# Mutations at the interface between a nanobody and a LytTR family regulator

The site on this LytTR family transcriptional regulator poses a mixed chemical problem. Its strands and adjoining loops present valine, leucine and isoleucine side chains alongside glutamates, an arginine and exposed backbone, so a binder meets nonpolar surface and charged groups in the same area. The binder here is a 116-residue nanobody (VHH). All structures and binding effects described below come from computation, and none is a laboratory measurement.

Target sequence: MQQLILNSKHVLVFEPSGSKIRIVVLEEGIESVCRKETLKNLKRFLTSKETKIFKGRLQLHKVNDAVEIIVKDKPIAIISTASLEKILNNLQ

Starting nanobody sequence: QVQLQESGGGLVQAGGSLRLSCAASGNTFGITSMGWYRQAPGKEREFVAGIYRTLPLYADSVKGRFTISRDNAKNTVYLQMNSLKPEDTAVYYCAAYDSALKDLYWGQGTQVTVSS

Predicted structure:
């Protein structure tokens, strides 16, 4: 399980879930949203021309060299693409 | 449906300790996280501590003094509160999140009173 502190209220968690990765946003210590996706597709998103991945309650949007995290239609944090890539490389 | 039952609250002198417990019953298979929140008179409810799977998280005001732990076999979360201060006086609420149902459940709360 890998984690990234986003701000004083939010933590991003990546955990193995069968053949996929379970991506979770914690809000004040409690799960708010989650999404399952393959590690392969997550890595592809970082290097592709696509600016958005996922539809629904958790979305990731690329903005310049960063990734904006959208929870329930609200942007809650922005992280560098490099930080996300480091986390994904540690899940191999 | 999930029911939460808190216990362990009470009156304690400043510098003392209490251990709160919150037992979850019912259909608990989807519970991914549990936590403690508190509300003092005239104040908003605030986060105290939470645990996602085995990952503990704390509010800055309680770090080093409070410890959250979880017993999955008993579906119970604990809050060990040490070095208590009058500012910790509040009603403490247990919460649990069911990821499958996307539902947040609350207990009825337990009073903690810290006298000077």
């Amino acid at each position: 399980m890998q984690q990234l502190i986003l701000n004083s209220k939010h933590v991003l968690v990546f955990e193995p879930s069968g053949s996929k990765i379970r991506i979770v946003v914690l809000e004040e210590g409690i799960e708010s949203v989650c999404r399952k996706e393959t590690l392969k597709n997550l890595k592809r998103f970082l290097t592709s021309k696509e600016t958005k991945i996922f539809k629904g309650r958790l979305q990731l949007h690329k903005v310049n060299d960063a990734v904006e995290i959208i929870v329930k239609d609200k942007p809650i944090a922005i992280i560098s693409t490099a930080s996300l890539e480091k986390i994904l490389n540690n899940l191999q | 449906q999930v029911q939460l039952q808190e216990s362990g609250g009470g009156l304690v002198q400043a510098g003392g300790s209490l251990r709160l417990s919150c037992a979850a019953s019912g259909n608990t298979f989807g519970i991914t996280s549990m936590g403690w929140y508190r509300q003092a008179p005239g104040k908003e409810r605030e986060f105290v501590a939470g645990i996602y799977r085995t990952l503990p998280l704390y509010a800055d005001s309680v770090k080093g003094r409070f410890t959250i732990s979880r017993d999955n076999a008993k579906n119970t979360v604990y809050l060990q509160m040490n070095s208590l201060k009058p500012e910790d006086t509040a009603v403490y609420y247990c919460a649990a999140y069911d990821s499958a149902l996307k539902d947040l459940y609350w207990g009825q709360g337990t009073q903690v009173t810290v006298s000077s």

Residues are numbered sequentially along each chain, not by an antibody scheme. Each round mutates the parent sequence, meaning the best design so far, and is compared with it.

## 1. T32V

Under T32V, in CDR1, the predicted affinity barely moves. Valine replaces a hydroxyl with a methyl group, removing the hydrogen bond to target Glu31. Nearby contacts rearrange, and binder Lys102 gains a salt bridge to that glutamate, which may offset the loss. The parent sequence is kept.

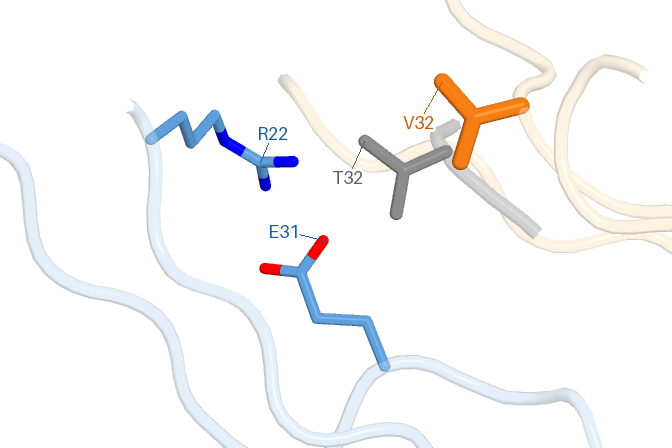
T32V beside target Arg22 and Glu31, with the old side chain in gray, the new one in orange and target residues in blue. In every panel, a dashed line is a polar contact in that particular model; the text follows the consensus of the predictions, so the two can differ.

## 2. Y52N

For Y52N, in CDR2, the prediction is far weaker binding. Binder Tyr52 lies against target Met1, Glu15, Val24, Leu26 and Glu31, and hydrogen-bonds to Glu15 and Arg22. With asparagine, no reliable binding arrangement emerges, perhaps because a small amide cannot cover this surface. Tyrosine stays.

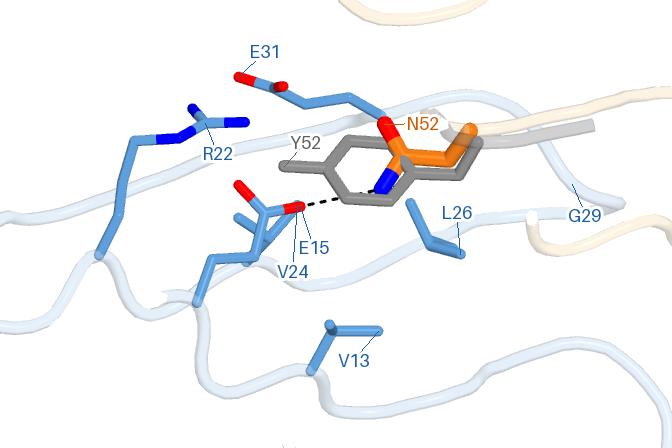
Y52N with target Val13, Glu15, Arg22, Val24, Leu26, Gly29 and Glu31.

## 3. Y52F

With Y52F in place, the nanobody is expected to bind about as well as before. Phenylalanine gives up the hydrogen bonds to target Glu15 and Arg22 but retains all the packing, suggesting that the ring matters more than the hydroxyl. The parent sequence stands.

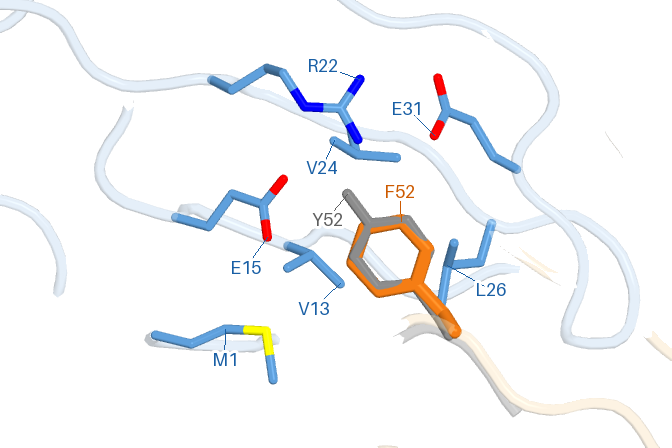
Y52F with target Met1, Val13, Glu15, Arg22, Val24, Leu26 and Glu31.

## 4. S99T

S99T, in CDR3, has little effect on predicted binding. Threonine preserves serine's hydrogen bonds to target Arg22 and Glu31, although binder Tyr97 loses one to the backbone of target Ser32. The added methyl group seems tolerated but unhelpful, and is not adopted.

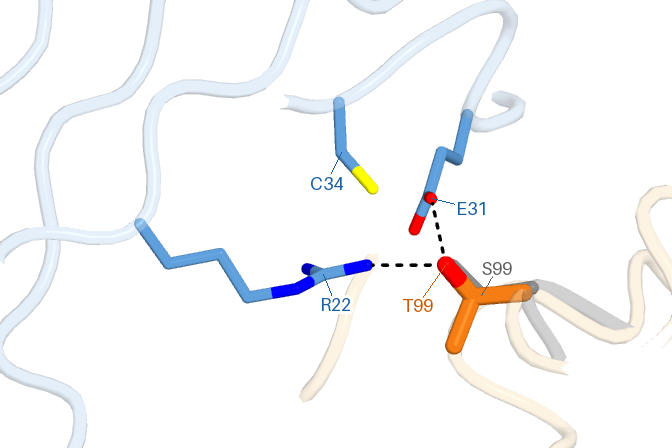
S99T with target Arg22, Glu31 and Cys34.

## 5. Y52I

Modelling Y52I suggests poorer binding. The nanobody takes a different pose, with isoleucine against target Val11, Leu26 and Gly29 and none of tyrosine's hydrogen bonds. A short, branched side chain apparently cannot stand in for a flat ring, so tyrosine is retained.

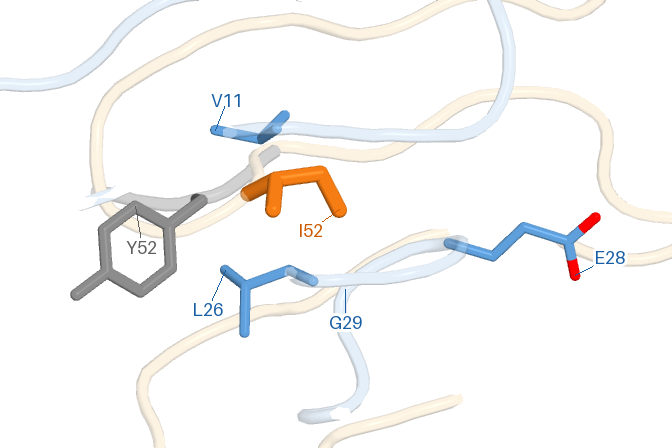
Y52I with target Val11, Leu26, Glu28 and Gly29, the old binder laid onto the new pose.

## 6. S33D

Following S33D, in CDR1, the target is predicted to be bound less well. Aspartate keeps serine's hydrogen bond to the backbone of target Glu31 but no longer rests on Ile30. Binder Thr32 and Tyr52 also lose contact with Glu31, and Leu57 with target Gly29. A negative charge may be unwelcome so near a glutamate. The mutation is dropped.

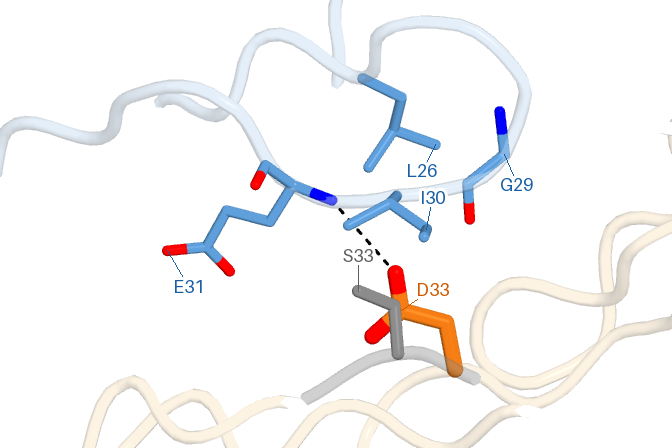
S33D with target Leu26, Gly29, Ile30 and Glu31.

## 7. Y52M

Under Y52M, the computed affinity falls sharply. Methionine touches target Val13, Val24 and Leu26, but gives up tyrosine's contacts with Met1, Glu15, Arg22 and Glu31. Binder Leu57 now reaches target Leu26, without rescuing the design. A flexible nonpolar chain seems a poor replacement for the ring, and the parent sequence is unchanged.

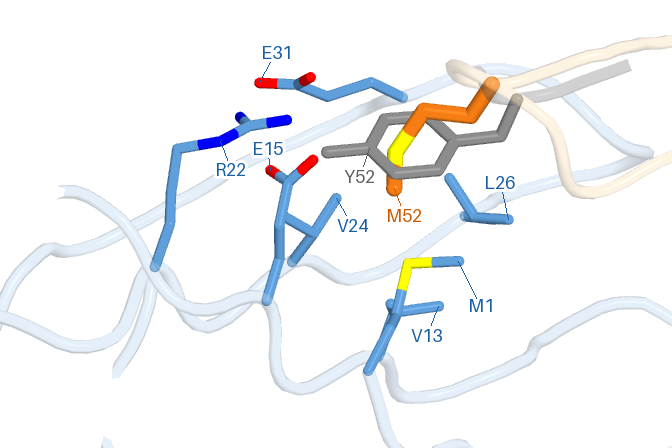
Y52M with target Met1, Val13, Glu15, Arg22, Val24, Leu26 and Glu31.

## 8. S33N

For S33N, the prediction is better binding. Asparagine keeps serine's contacts with target Ile30 and the Glu31 backbone, and adds a hydrogen bond to the Gly29 backbone. Binder Tyr52 gains contact with target Val13.

Binder Thr32, Tyr52 and Leu57 lose the same contacts as with aspartate, so those losses cannot explain the opposite outcomes. The likelier cause is the neutral amide, which can donate hydrogen bonds as a carboxylate cannot. S33N enters the parent sequence.

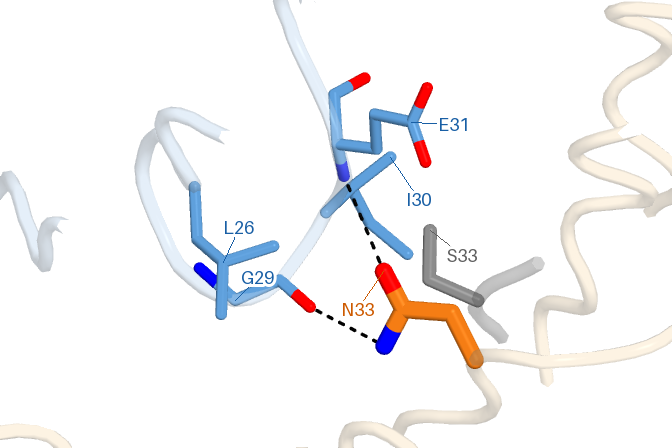
S33N with target Leu26, Gly29, Ile30 and Glu31.

## 9. Y52I

With Y52I placed on the Asn33 background, the nanobody is expected to bind far worse. The pose shifts, and isoleucine again meets target Val11, Leu26 and Gly29. Neighbouring CDR2 residues gain contacts near the target's N-terminus, but binder Asn33 loses its hold on target Ile30 and Glu31, and binder Tyr37 leaves Ile30. The ring thus appears to help position other parts of the interface. Tyrosine remains.

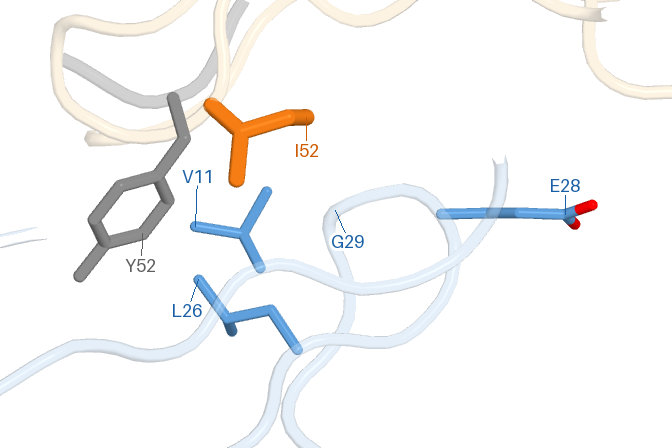
Y52I on the Asn33 background with target Val11, Leu26, Glu28 and Gly29, the old binder laid onto the new pose.

## 10. M34N

M34N, in CDR1, improves predicted binding. Methionine makes no consistent target contact, and asparagine only grazes target Gly29 and Ile30. Such faint contacts do not explain the gain, though an indirect effect on loop shape is possible. M34N is carried forward.

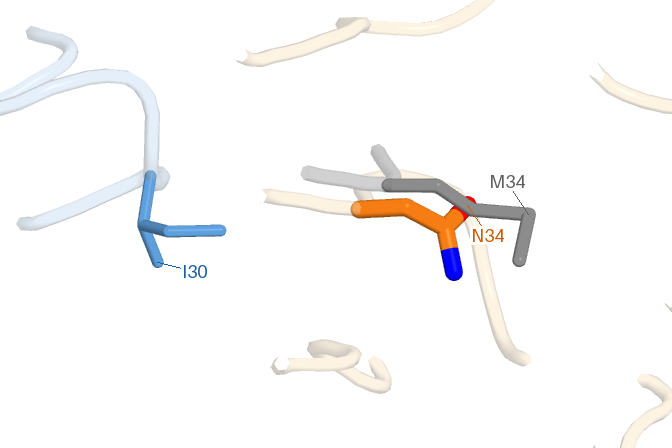
M34N with target Ile30.

## 11. L55V

Modelling L55V, in CDR2, suggests much poorer binding. In the parent sequence, leucine lies against target Met1 and Gln3, whereas the valine variant yields no dependable pose. Valine is shorter and branches closer to the backbone, so it may fail to reach them. Leucine is kept.

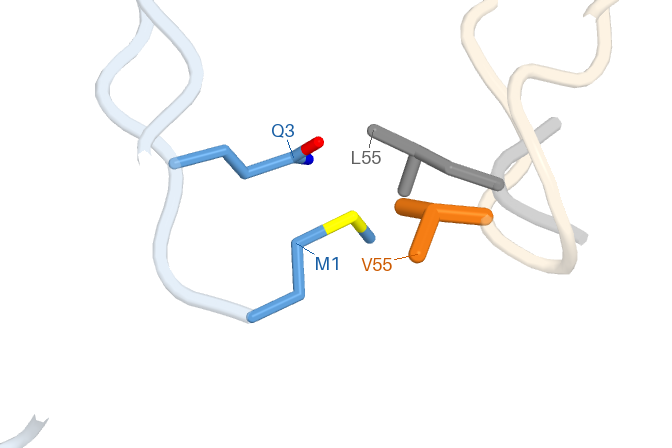
L55V with target Met1 and Gln3.

## 12. L55F

Following L55F, the target is predicted to be bound more weakly. Phenylalanine keeps the contact with target Met1 but loses Gln3, and binder Arg53 stops packing against target Glu15. With both smaller and larger replacements faring worse, this position seems to favor leucine's particular shape. The parent sequence stands.

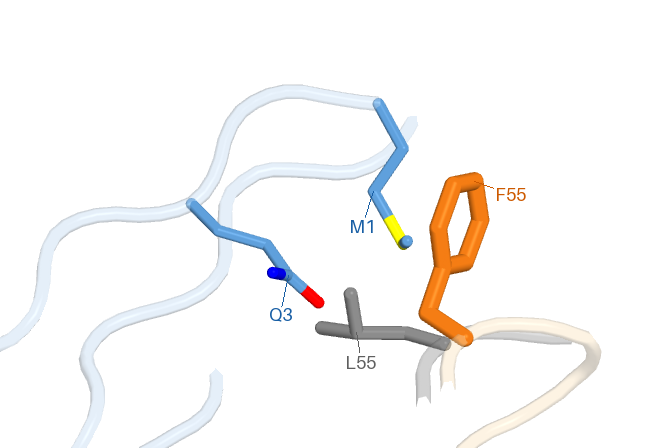
L55F with target Met1 and Gln3.

## 13. T32V

Under T32V, now alongside Asn33 and Asn34, the predicted affinity rises. Neither threonine nor valine contacts the target consistently here, so contacts do not account for the improvement. Unlike in round 1, there is no hydrogen bond to target Glu31 to sacrifice, since it disappeared with S33N, and this may explain the different outcome. T32V joins the parent sequence.

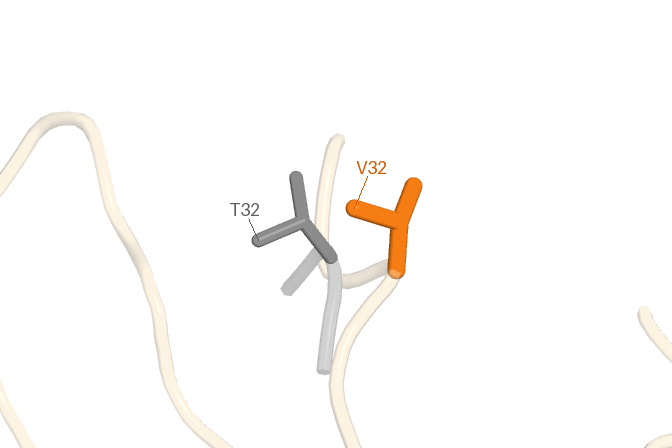
T32V on the Asn33 and Asn34 background, with no target residue close enough to be drawn.

## 14. L57G

For L57G, in CDR2, the prediction is far weaker binding. Leucine rests on target Val11, while glycine makes no lasting contact. Binder Tyr52 also loses target Met1, and binder Lys102 approaches the like-charged target Arg57. Removing the side chain probably costs nonpolar packing and may loosen the loop. Leucine stays.

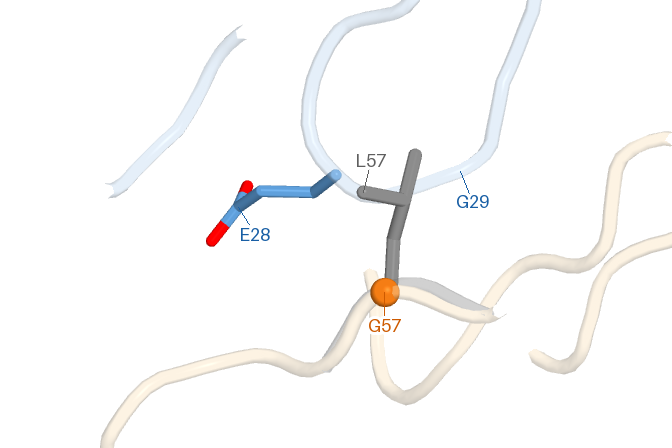
L57G with target Glu28 and Gly29, the old binder laid onto the new pose.

## 15. Y97L

With Y97L, in CDR3, the nanobody is expected to bind worse. Leucine touches target Ile30 and Glu31 just as tyrosine does, so the identity of the partners does not explain the loss. A broad ring may simply cover them better. The mutation is set aside.

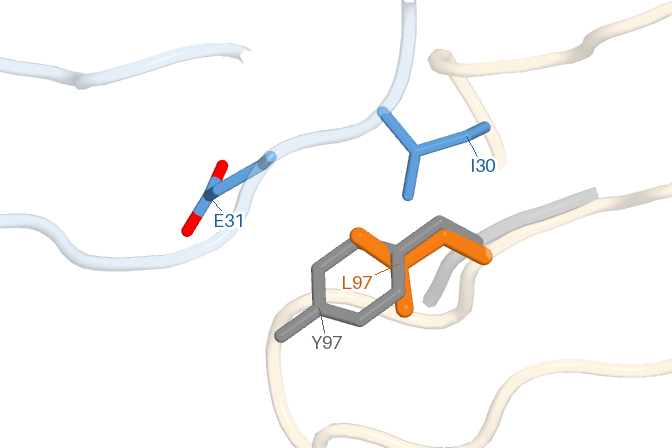
Y97L with target Ile30 and Glu31.

## 16. Y97R

Y97R weakens predicted binding. Arginine stays against target Ile30 but trades packing on Glu31 for a hydrogen bond to its backbone, forming no salt bridge. As with leucine, losing the aromatic face is a plausible cause. Tyrosine is retained.

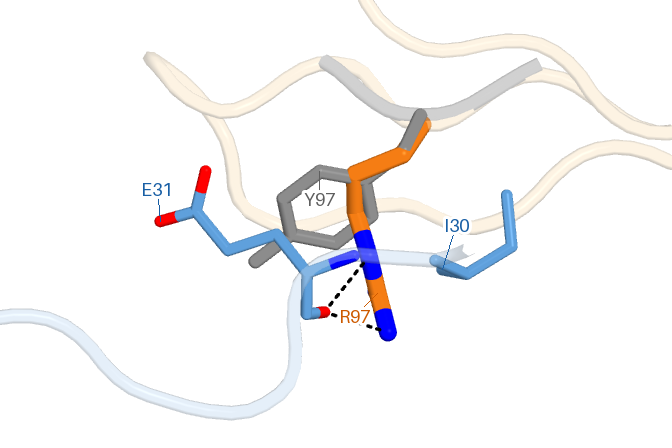
Y97R with target Ile30 and Glu31.

## The resulting design

The best design combines T32V, S33N and M34N, all in CDR1. It is predicted to bind far better than the starting nanobody, and its interface is modelled with confidence.

Final nanobody sequence: QVQLQESGGGLVQAGGSLRLSCAASGNTFGIVNNGWYRQAPGKEREFVAGIYRTLPLYADSVKGRFTISRDNAKNTVYLQMNSLKPEDTAVYYCAAYDSALKDLYWGQGTQVTVSS

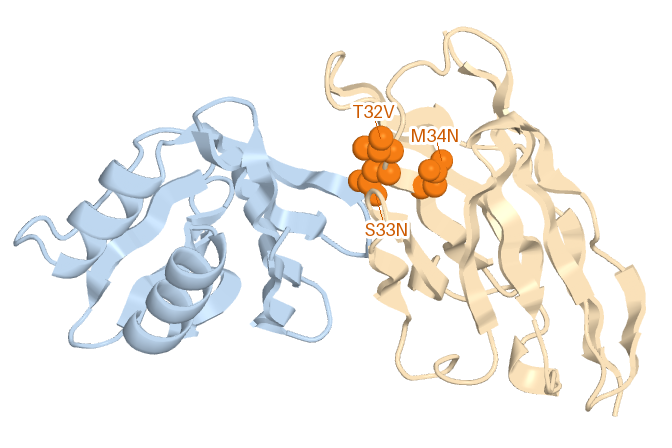
The whole final complex, with the target in pale blue, the binder in pale orange and the side chains that differ from the start as orange spheres.

## What this target wants from a binder

The predictions favor an aromatic ring at binder position 52, spanning target Met1, Val13, Glu15, Val24 and Leu26, with the hydroxyl dispensable on the starting background. They also favor leucine at 55 against target Gln3, leucine at 57 against Val11, and tyrosine at 97 over Ile30 and Glu31. Position 33 does best with a neutral amide that hydrogen-bonds to the target backbone at Gly29 and Glu31.

Binder Arg53 forms a salt bridge with target Glu15, and framework residues Tyr37 and Phe47 engage the target's Glu28–Gly29 loop, although none of them is varied here. Asn34 and Val32 help with little or no direct contact, the valine only on the altered CDR1 background.

The predictions disfavor non-aromatic replacements at 52 and 97, a negative charge at 33, shrinking or enlarging Leu55, and removing the side chain at 57.